# An antibody Fv against the biotin carboxyl carrier protein

The target was the biotin carboxyl carrier protein of acetyl-CoA carboxylase from Lentilactobacillus.

Target sequence: MNIETVRELAKILKENQLSELTYQSGNDRLKLKRALTQPAAPSSPAAPEPAVSDEQNTINATTIGTFYSSKSPDDPPFVSIGDHIEIGDTIGIIEAMKVMNEIKADKAGTVTQILATDGQGVEFDEPLIQLA

Starting Fv, numbered sequentially along each chain: VH: QVQLVQSGAEVKKPGASVKVSCKASGYTFTSYAMHWVRQAPGQGLEWMGWINPRYDRKNYAQKFQGRVTMTRDTSISTAYMELSRLRSDDTAVYYCARSVPYDDDRLVSYFAYWGQGTLVTVSS VL: DIQMTQSPSSLSASVGDRVTITCRASQSDTYLVNWYQQKPGKAPKLLIYAADNLQSGVPSRFSGSGSGTDFTLTISSLQPEDFATYYCQQGSVYVSTFGQGTKVEIK

Here is the predicted structure of the unmutated complex.
């Protein structure tokens, strides 16, 4: 593993606000860590102004990456406005570094707004789904 | 028999827009995403994005963000790709292509059905 | 995103030859590669999907293999109708990338 690869990975970690990145290719393994600044400020231009004072009633991104609302371009969205969801239900996918990460609901409720759109870049802890 | 029939060739000046149509038949139009792929003369294939006709969901390749708009009219089973602010390097054959249903076990998207292509020439 | 590099970019071969074309992905991932044939003035035609599955109606002389970063298209005995350009393509669920193509010409 060369120094250029390490620099690119460190840049990815910093630019994407990740706390940890693990890379493995063949015999090479690299683990990079950084302390996250708490609380993370919302910085996504796609995030609406917090329209609700009770921001705790959202399902948030579990990693940085690209958001998609369905399992594939051909499939229906995981959730639609008006759906009731339970803890553990898949509400979306975040693709990071070619890995698809399902986002599971950590709260139950009725979907009142979908805050992210297909192909949208999202940050860690960014609100994706508004519940009632 | 799946068929994708595209609109005819177009000649445009730099700065103009072009809208290419792709009429689908032989399958349920709303059940599959439609992809757009272009090919400049003597060059390889370049994926542009997809639209899901049922839900009007779309995703564009980064290169085309802000210039491409994909739409559809489900009443006539037709997908559209519009490219604005044309440049001479947008001269290409534009294809519509339909994906085959995604297979979770394979995690792959592939195009079994293609339109005949639409030549768009951008010249002053 | 991922880059797909085909090798060779062109080759000359005779009818009856065994032809091998390779496709290398810039990153290892879980996605497999599809292969297309394109003749001048025609749309691409799917040959192989998901690395090694032969599309219906495609002659059995075509085969594919590979995983990870390295994928191969093989034509076991080249026929006159096989002179064309061949493309590999890898897609994530939402995004697709094509190789630059390999032109197969008559020697």
């Amino acid at each position: 593993m060369n120094i250029e690869t390490v620099r690119e990975l460190a840049k990815i970690l910093k630019e994407n606000q990740l706390s940890e990145l693990t890379y493995q290719s063949g015999n090479d393994r690299l683990k990079l860590k950084r302390a996250l600044t708490q609380p993370a400020a919302p910085s996504s231009p796609a995030a609406p102004e917090p329209a609700v004072s009770d921001e705790q009633n959202t399902i948030n991104a579990t990693t940085i990456g690209t958001f998609y609302s369905s399992k594939s371009p051909d499939d229906p969205p995981f959730v639609s406005i008006g759906d009731h969801i339970e803890i553990g239900d898949t509400i979306g996918i975040i693709e990071a570094m070619k890995v698809m990460n399902e986002i599971k609901a950590d709260k139950a409720g009725t979907v009142t707004q979908i805050l992210a759109t297909d192909g949208q870049g999202v940050e860690f802890d960014e609100p994706l789904i508004q519940l009632a | 028999q799946v068929q994708l029939v595209q609109s005819g060739a177009e000649v445009k000046k730099p700065g103009a827009s072009v809208k290419v149509s792709c009429k689908a038949s032989g399958y349920t139009f709303t059940s599959y995403a439609m992809h757009w792929v272009r090919q400049a003369p003597g060059q390889g294939l370049e994926w542009m994005g997809w639209i899901n006709p049922r839900y009007d969901r779309k995703n564009y390749a980064q290169k085309f963000q802000g210039r491409v708009t994909m739409t559809r009219d489900t009443s006539i089973s037709t997908a559209y790709m519009e490219l604005s602010r044309l440049r001479s390097d947008d001269t290409a054959v534009y294809y519509c292509a339909r994906s085959v249903p995604y297979d979770d076990d394979r995690l792959v998207s592939y195009f079994a059905y293609w339109g005949q292509g639409t030549l768009v020439t951008v010249s002053s | 995103d991922i880059q797909m590099t085909q090798s060779p970019s062109s080759l000359s071969a005779s009818v009856g030859d065994r032809v091998t074309i390779t496709c290398r992905a810039s990153q290892s991932d879980t996605y497999l590669v599809n292969w297309y044939q394109q003749k001048p003035g025609k749309a691409p035609k799917l040959l192989i999907y998901a690395a090694d599955n032969l599309q219906s109606g495609v002659p059995s002389r075509f085969s594919g293999s590979g995983s990870g970063t390295d994928f191969t298209l093989t034509i076991s005995s080249l026929q006159p109708e096989d002179f064309a350009t061949y493309y590999c393509q890898q897609g994530s669920v939402y995004v697709s990338t094509f190789g630059q193509g390999t032109k197969v010409e008559i020697k």

All structures and binding outcomes here were computed, and none was measured.

## The loops around target P73

Carrying heavy-chain S31K+A33P+Y55D, the binder was predicted to bind far worse than the starting design, and it could not be placed reliably on the target. S31 had only grazed target D74, but A33 had packed on target P73 and hydrogen-bonded through its backbone to D74, while Y55 had rested on target P76 and P77. Proline lacks a backbone NH and aspartate offers prolines little nonpolar surface, so either could have contributed.

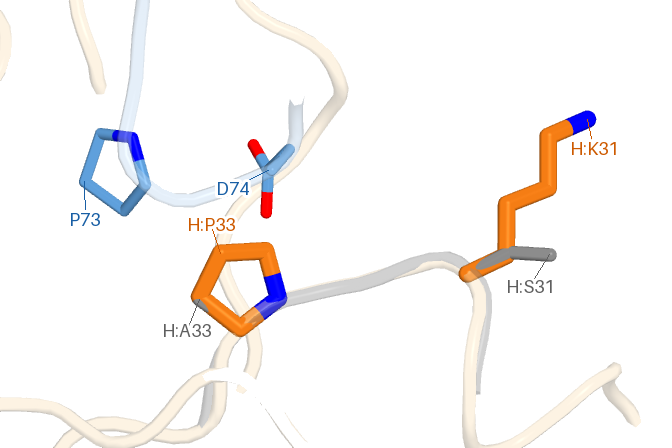
Heavy-chain A33P and S31K are overlaid on the earlier pose near target P73 and D74, with old side chains gray, new ones orange and target residues blue. Each close-up shows one of several predicted models, with close polar atoms joined by dashes; the text goes by what most predictions agree on, which may be fewer bonds.

The affinity of the heavy-chain P101K plus light-chain D29Y+Y94N mutant probably sank far below that of the starting design, and its pose was uncertain. P101 had brushed target D74, and D29 had packed on target K98. Y94 had lain against target Y68, S72, P73 and M100 and hydrogen-bonded to the backbone of S70 and K71. Losing that ring was a plausible cause, although it was not isolated.

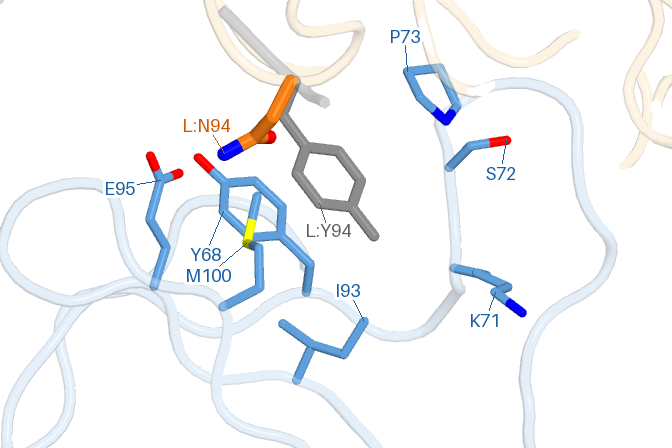
Light-chain Y94N is overlaid on the earlier pose among target Y68, S72, P73 and M100.

## Heavy-chain R57 and other charged contacts

Owing to heavy-chain R57F, the modelled complex weakened greatly and had no dependable pose. R57 had formed a salt bridge with target D118 and hydrogen bonds to target S69, S70 and the backbone of D75. A phenyl ring can supply none of these, which probably explained the loss.

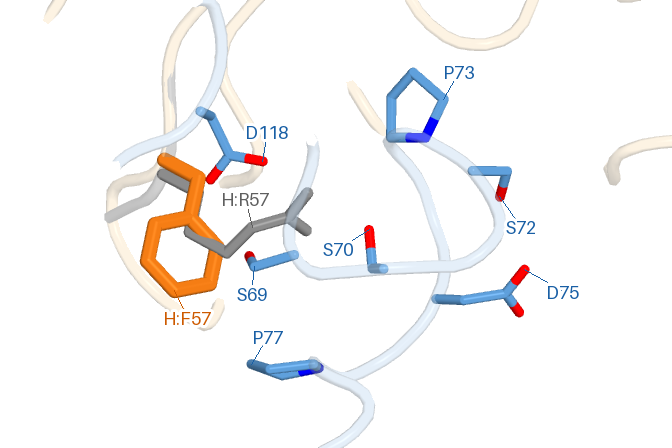
Heavy-chain R57F is overlaid on the earlier pose near target S69, S70, D75 and D118.

Heavy-chain D104L plus light-chain V93I presumably made the binder far inferior to the best design so far, still the starting one. D104 had paired with target K71, and V93 had packed on target S72 and M100. Leucine removed the charge and isoleucine added bulk, but without a trustworthy pose neither could be singled out.

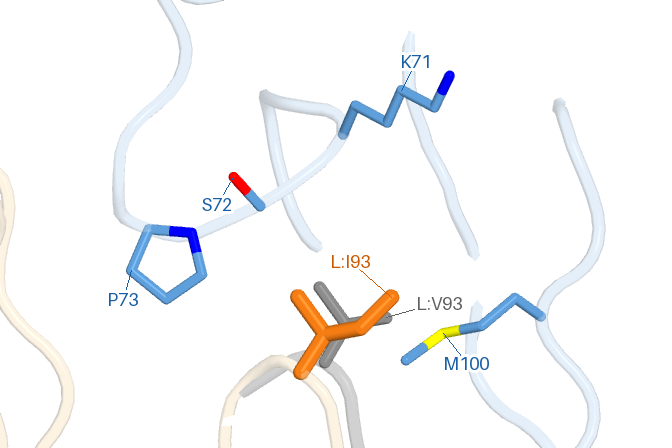
Light-chain V93I is shown beside target S72 and M100.

For heavy-chain R57K plus light-chain Y31F, the prediction was worse binding, again with an unresolved pose. Lysine kept the charge that had paired with target D118, but it is shorter than arginine and lacks its broad hydrogen-bonding group. Y31 had packed on target K98, and the loss of its hydroxyl may also have mattered.

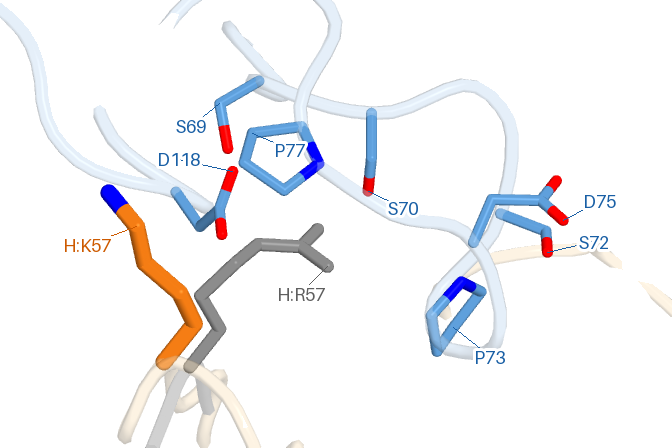
Heavy-chain R57K is shown near target S69, S70, D75 and D118.

For the heavy-chain R57N mutant, the computed strength of binding shrank sharply, and no reliable pose emerged. Asparagine can donate hydrogen bonds but is short and neutral. Polarity alone thus seemed insufficient to link target S69, S70, D75 and D118.

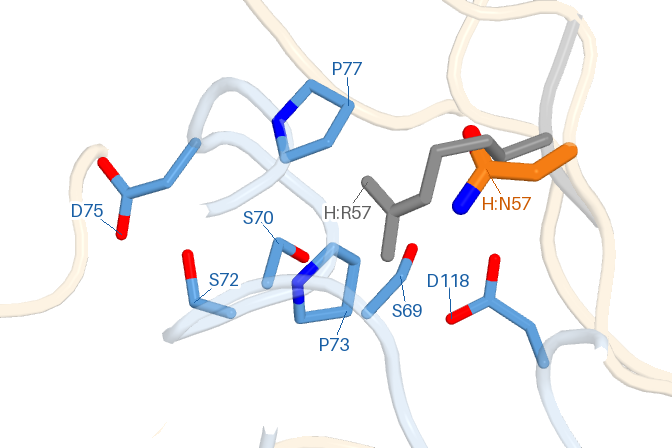
Heavy-chain R57N is overlaid on the earlier pose near target S69, S70, D75 and D118.

Carrying heavy-chain A33Y+Y55F+D104S, the binder was predicted to be severely impaired, with no settled placement. Tyrosine may have crowded the spot where A33 had met target P73 and D74, and serine could not keep the salt bridge from D104 to target K71. Y55F retained a ring for target P76 and P77, but its own effect could not be separated.

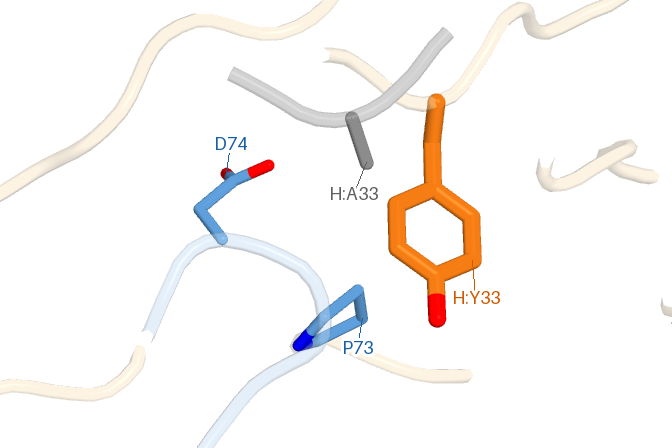
Heavy-chain A33Y is shown beside target P73 and D74.

## CDR-L3 and the edge of CDR-H2

The affinity of the heavy-chain R54G plus light-chain V93P mutant probably rose above that of the starting design, and both substitutions were carried forward. Neither arginine nor glycine at heavy-chain 54 made a lasting target contact. P93 kept the packing on target M100 but gave up that on S72, while light-chain Y31 gained a hydrogen bond to target E95. Proline may have stiffened CDR-L3 favorably, though glycine could also have helped by reshaping CDR-H2.

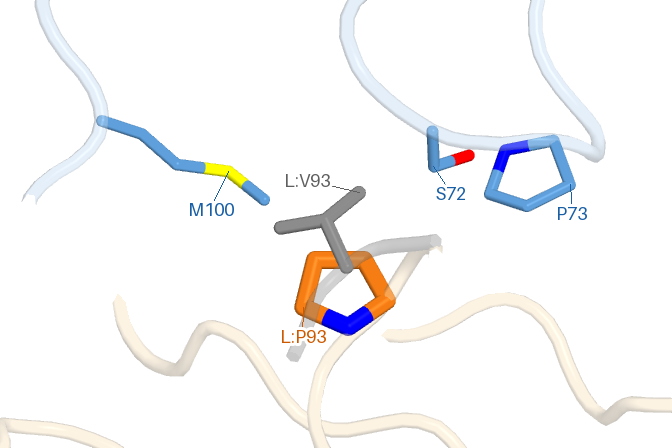
Light-chain V93P is shown near target S72, P73 and M100, with the old binder overlaid on the new pose.

Owing to light-chain Y94F, the modelled complex strengthened, and this mutant became the best design so far. The pose shifted and the hydrogen bonds from Y94 to target S70 disappeared, yet the ring still packed on target Y68, K71, S72, P73 and M100. Ring packing therefore appeared to matter more than the hydroxyl, whose bonds may not have repaid the cost of shedding water.

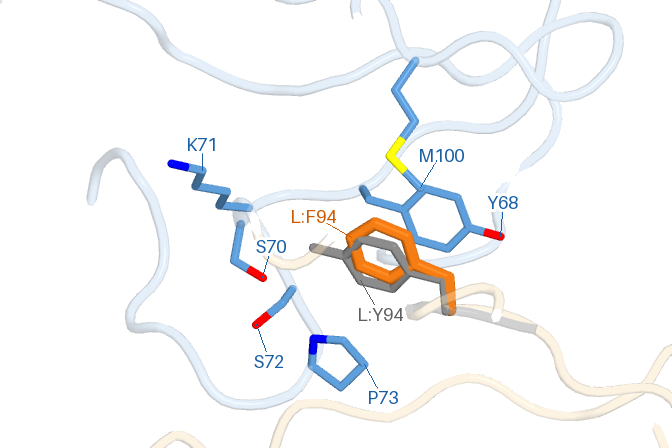
Light-chain Y94F is shown among target Y68, S70, K71, S72, P73 and M100, with the old binder overlaid on the new pose.

Heavy-chain K58T plus light-chain D52S+F94H presumably left the binder about on par with the best design so far, and was not retained. Heavy-chain 58 still grazed target D118, and light-chain 52 lost a faint contact with target N27. In a shifted pose, H94 packed on target Y68 and S72 and traded the remaining packing for hydrogen bonds to the backbone of S70 and K71. Heavy-chain P101 settled on target D74, while light-chain Y31 lost target E95 and M100. Gains and losses may have cancelled.

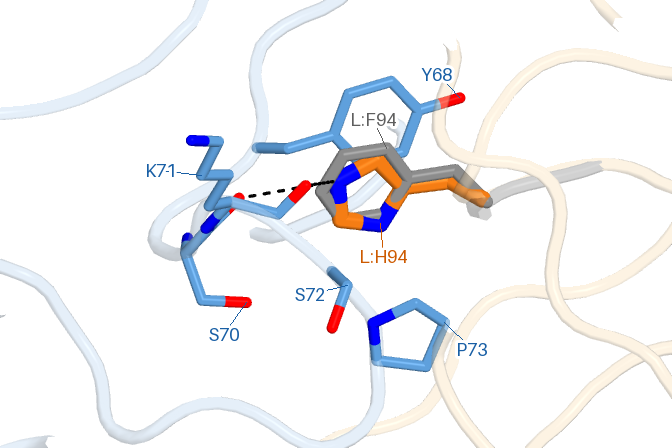
Light-chain F94H is shown near target Y68, S70, K71 and S72, with the old binder overlaid on the new pose.

## The heavy-chain side of the interface

For heavy-chain R57P+D105E, the likely result was much worse binding, with no credible pose. Proline could not replace the polar network of R57, which by then also packed on target P77. D105 had formed salt bridges with target K31 and K71, and the longer glutamate may have fitted them differently.

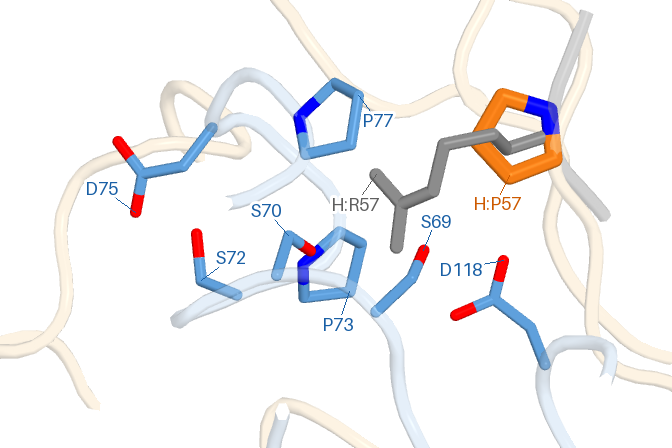
Heavy-chain R57P is overlaid on the earlier pose near target S69, S70, D75, P77 and D118.

For the heavy-chain R57L plus light-chain P93T mutant, the predicted strength of binding fell steeply and the pose became uncertain. Leucine offered nothing polar to target S69, S70, D75 or D118, and threonine removed the ring that had packed on target M100. The earlier single substitutions suggested that losing R57 could have sufficed.

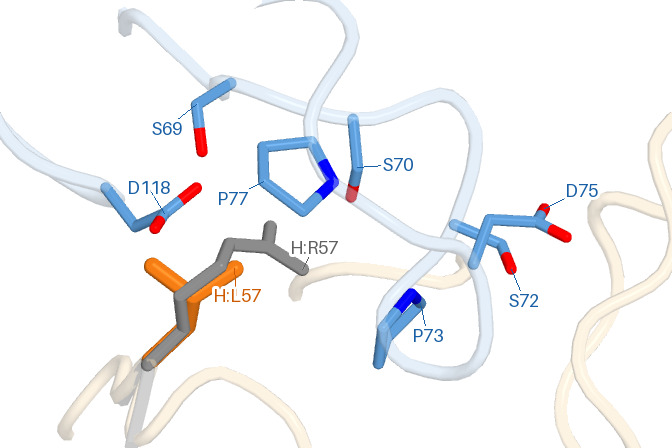
Heavy-chain R57L is overlaid on the earlier pose near target S69, S70, D75, P77 and D118.

Carrying heavy-chain A33M+K58H, the binder was expected to bind far worse than the best design so far and could not be positioned with confidence. K58 had been marginal to target D118, whereas A33 had sat directly against target P73 and D74. As with proline and tyrosine, a larger residue may not have fitted there, although none was tested alone.

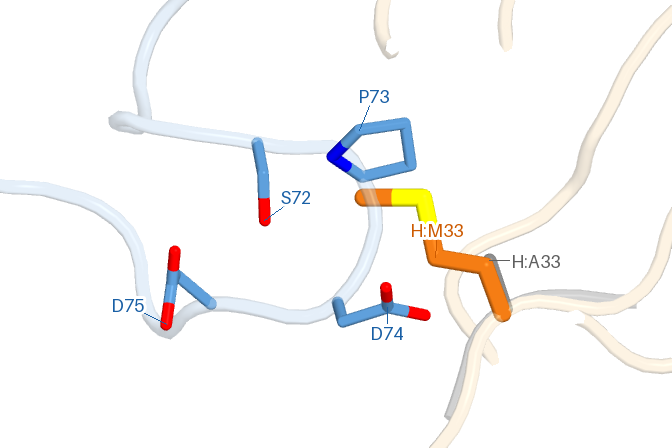
Heavy-chain A33M is overlaid on the earlier pose near target P73 and D74.

## CDR-H1 and the neighboring loops

The affinity of the heavy-chain S31N plus light-chain P93S mutant probably dropped below that of the best design so far. N31 grazed target D74 just as serine had. S93 lost the packing on target M100 and only skimmed K71, S72 and P73. Light-chain Y31 also lost target E95 and M100, and new packing of heavy-chain P101 on target D74 apparently did not compensate.

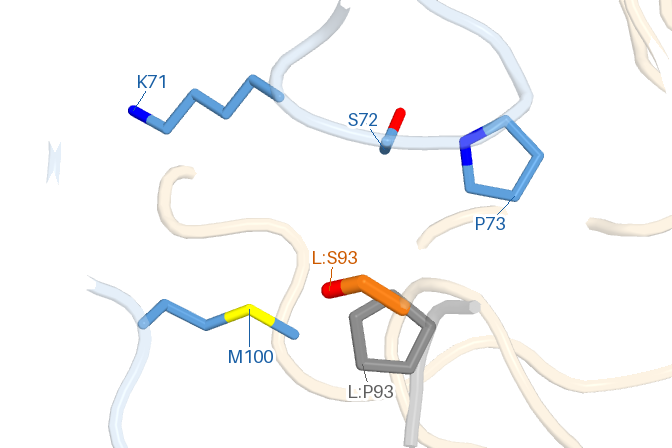
Light-chain P93S is shown near target K71, S72, P73 and M100.

Owing to heavy-chain S31D+S99K plus light-chain S92G, the modelled complex strengthened, and all three substitutions were carried forward. Their own contacts did not explain this: D31 still only brushed target D74, K99 lost the serine's hydrogen bond to D74, and neither K99 nor G92 held a persistent target contact. The benefit may have come from the shifted pose, in which heavy-chain Y32 packed on target D74, light-chain T30 hydrogen-bonded to the backbone of target K98, and light-chain P93 reached target S72.

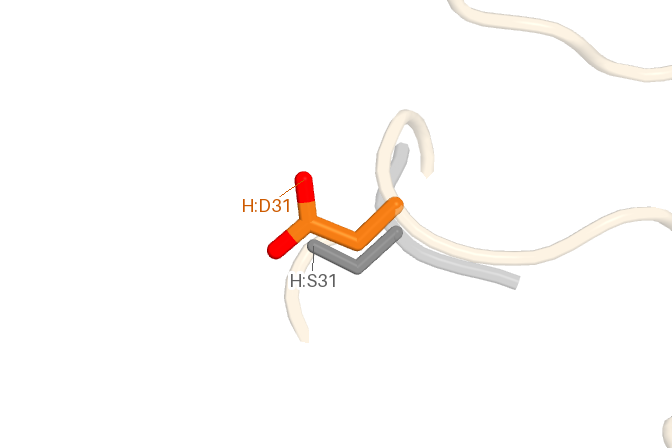
Heavy-chain S31D is shown with the old binder overlaid on the new pose and no target residue close enough to draw.

Light-chain L32E presumably left the binder about level with the best design so far, and was not kept. Neither leucine nor glutamate engaged the target consistently, so the new charge probably had no partner there.

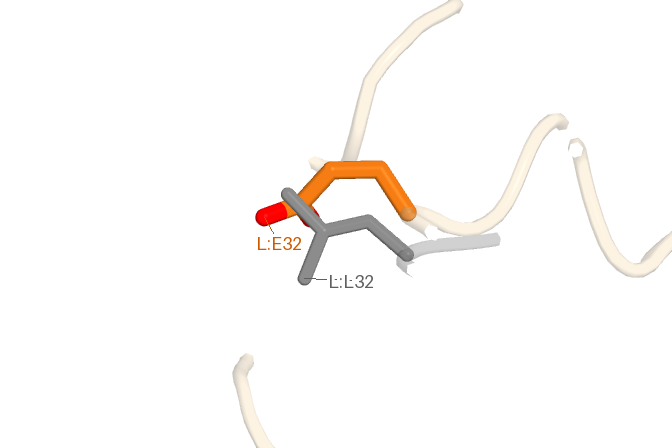
Light-chain L32E is shown with no target residue close enough to draw.

## The resulting interface

The best design overall carried heavy-chain S31D+R54G+S99K and light-chain S92G+V93P+Y94F. It was predicted to bind far better than the starting design, with a confidently modelled interface.

Final Fv: VH: QVQLVQSGAEVKKPGASVKVSCKASGYTFTDYAMHWVRQAPGQGLEWMGWINPGYDRKNYAQKFQGRVTMTRDTSISTAYMELSRLRSDDTAVYYCARKVPYDDDRLVSYFAYWGQGTLVTVSS VL: DIQMTQSPSSLSASVGDRVTITCRASQSDTYLVNWYQQKPGKAPKLLIYAADNLQSGVPSRFSGSGSGTDFTLTISSLQPEDFATYYCQQGGPFVSTFGQGTKVEIK

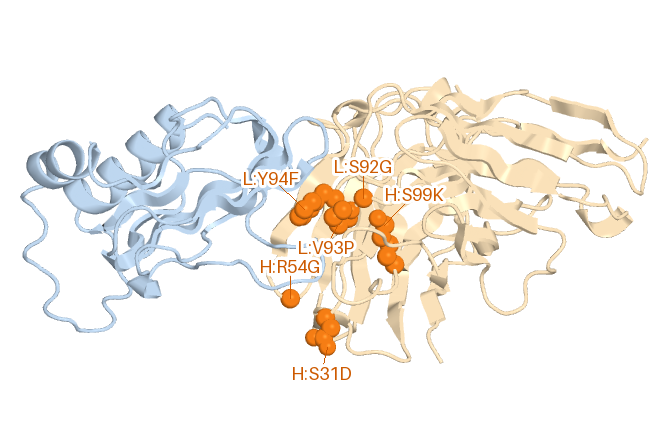
The whole final complex is shown with the target pale blue, the binder pale orange and side chains that differ from the start as orange spheres.

On the heavy chain, the predictions most clearly favored arginine at 57, whose reach, charge and hydrogen-bond donors suited target S69, S70, D75 and D118. They also supported keeping the small A33, with its backbone NH free, against target P73 and D74. Aromatic residues completed this side, with Y32 on target D74, W50 on P73 and D118, and Y55 on P76 and P77, while N52 bonded to the backbone of P73 and D74. Of these, only Y55 was varied, and never alone.

On the light chain, the predictions favored a ring at 94, with phenylalanine preferred to tyrosine, against target Y68, K71, S72, P73 and M100. Proline at 93 suited target S72 and M100, although it was not isolated. I2, D29, T30 and Y31 gathered around target K98, with Y31 also hydrogen-bonding to target E95.

Above all, the predictions argued against replacing heavy-chain R57. Less directly, because other substitutions came with them, they argued against enlarging heavy-chain A33, removing the charge of heavy-chain D104, and placing small polar residues at light-chain 93 or 94.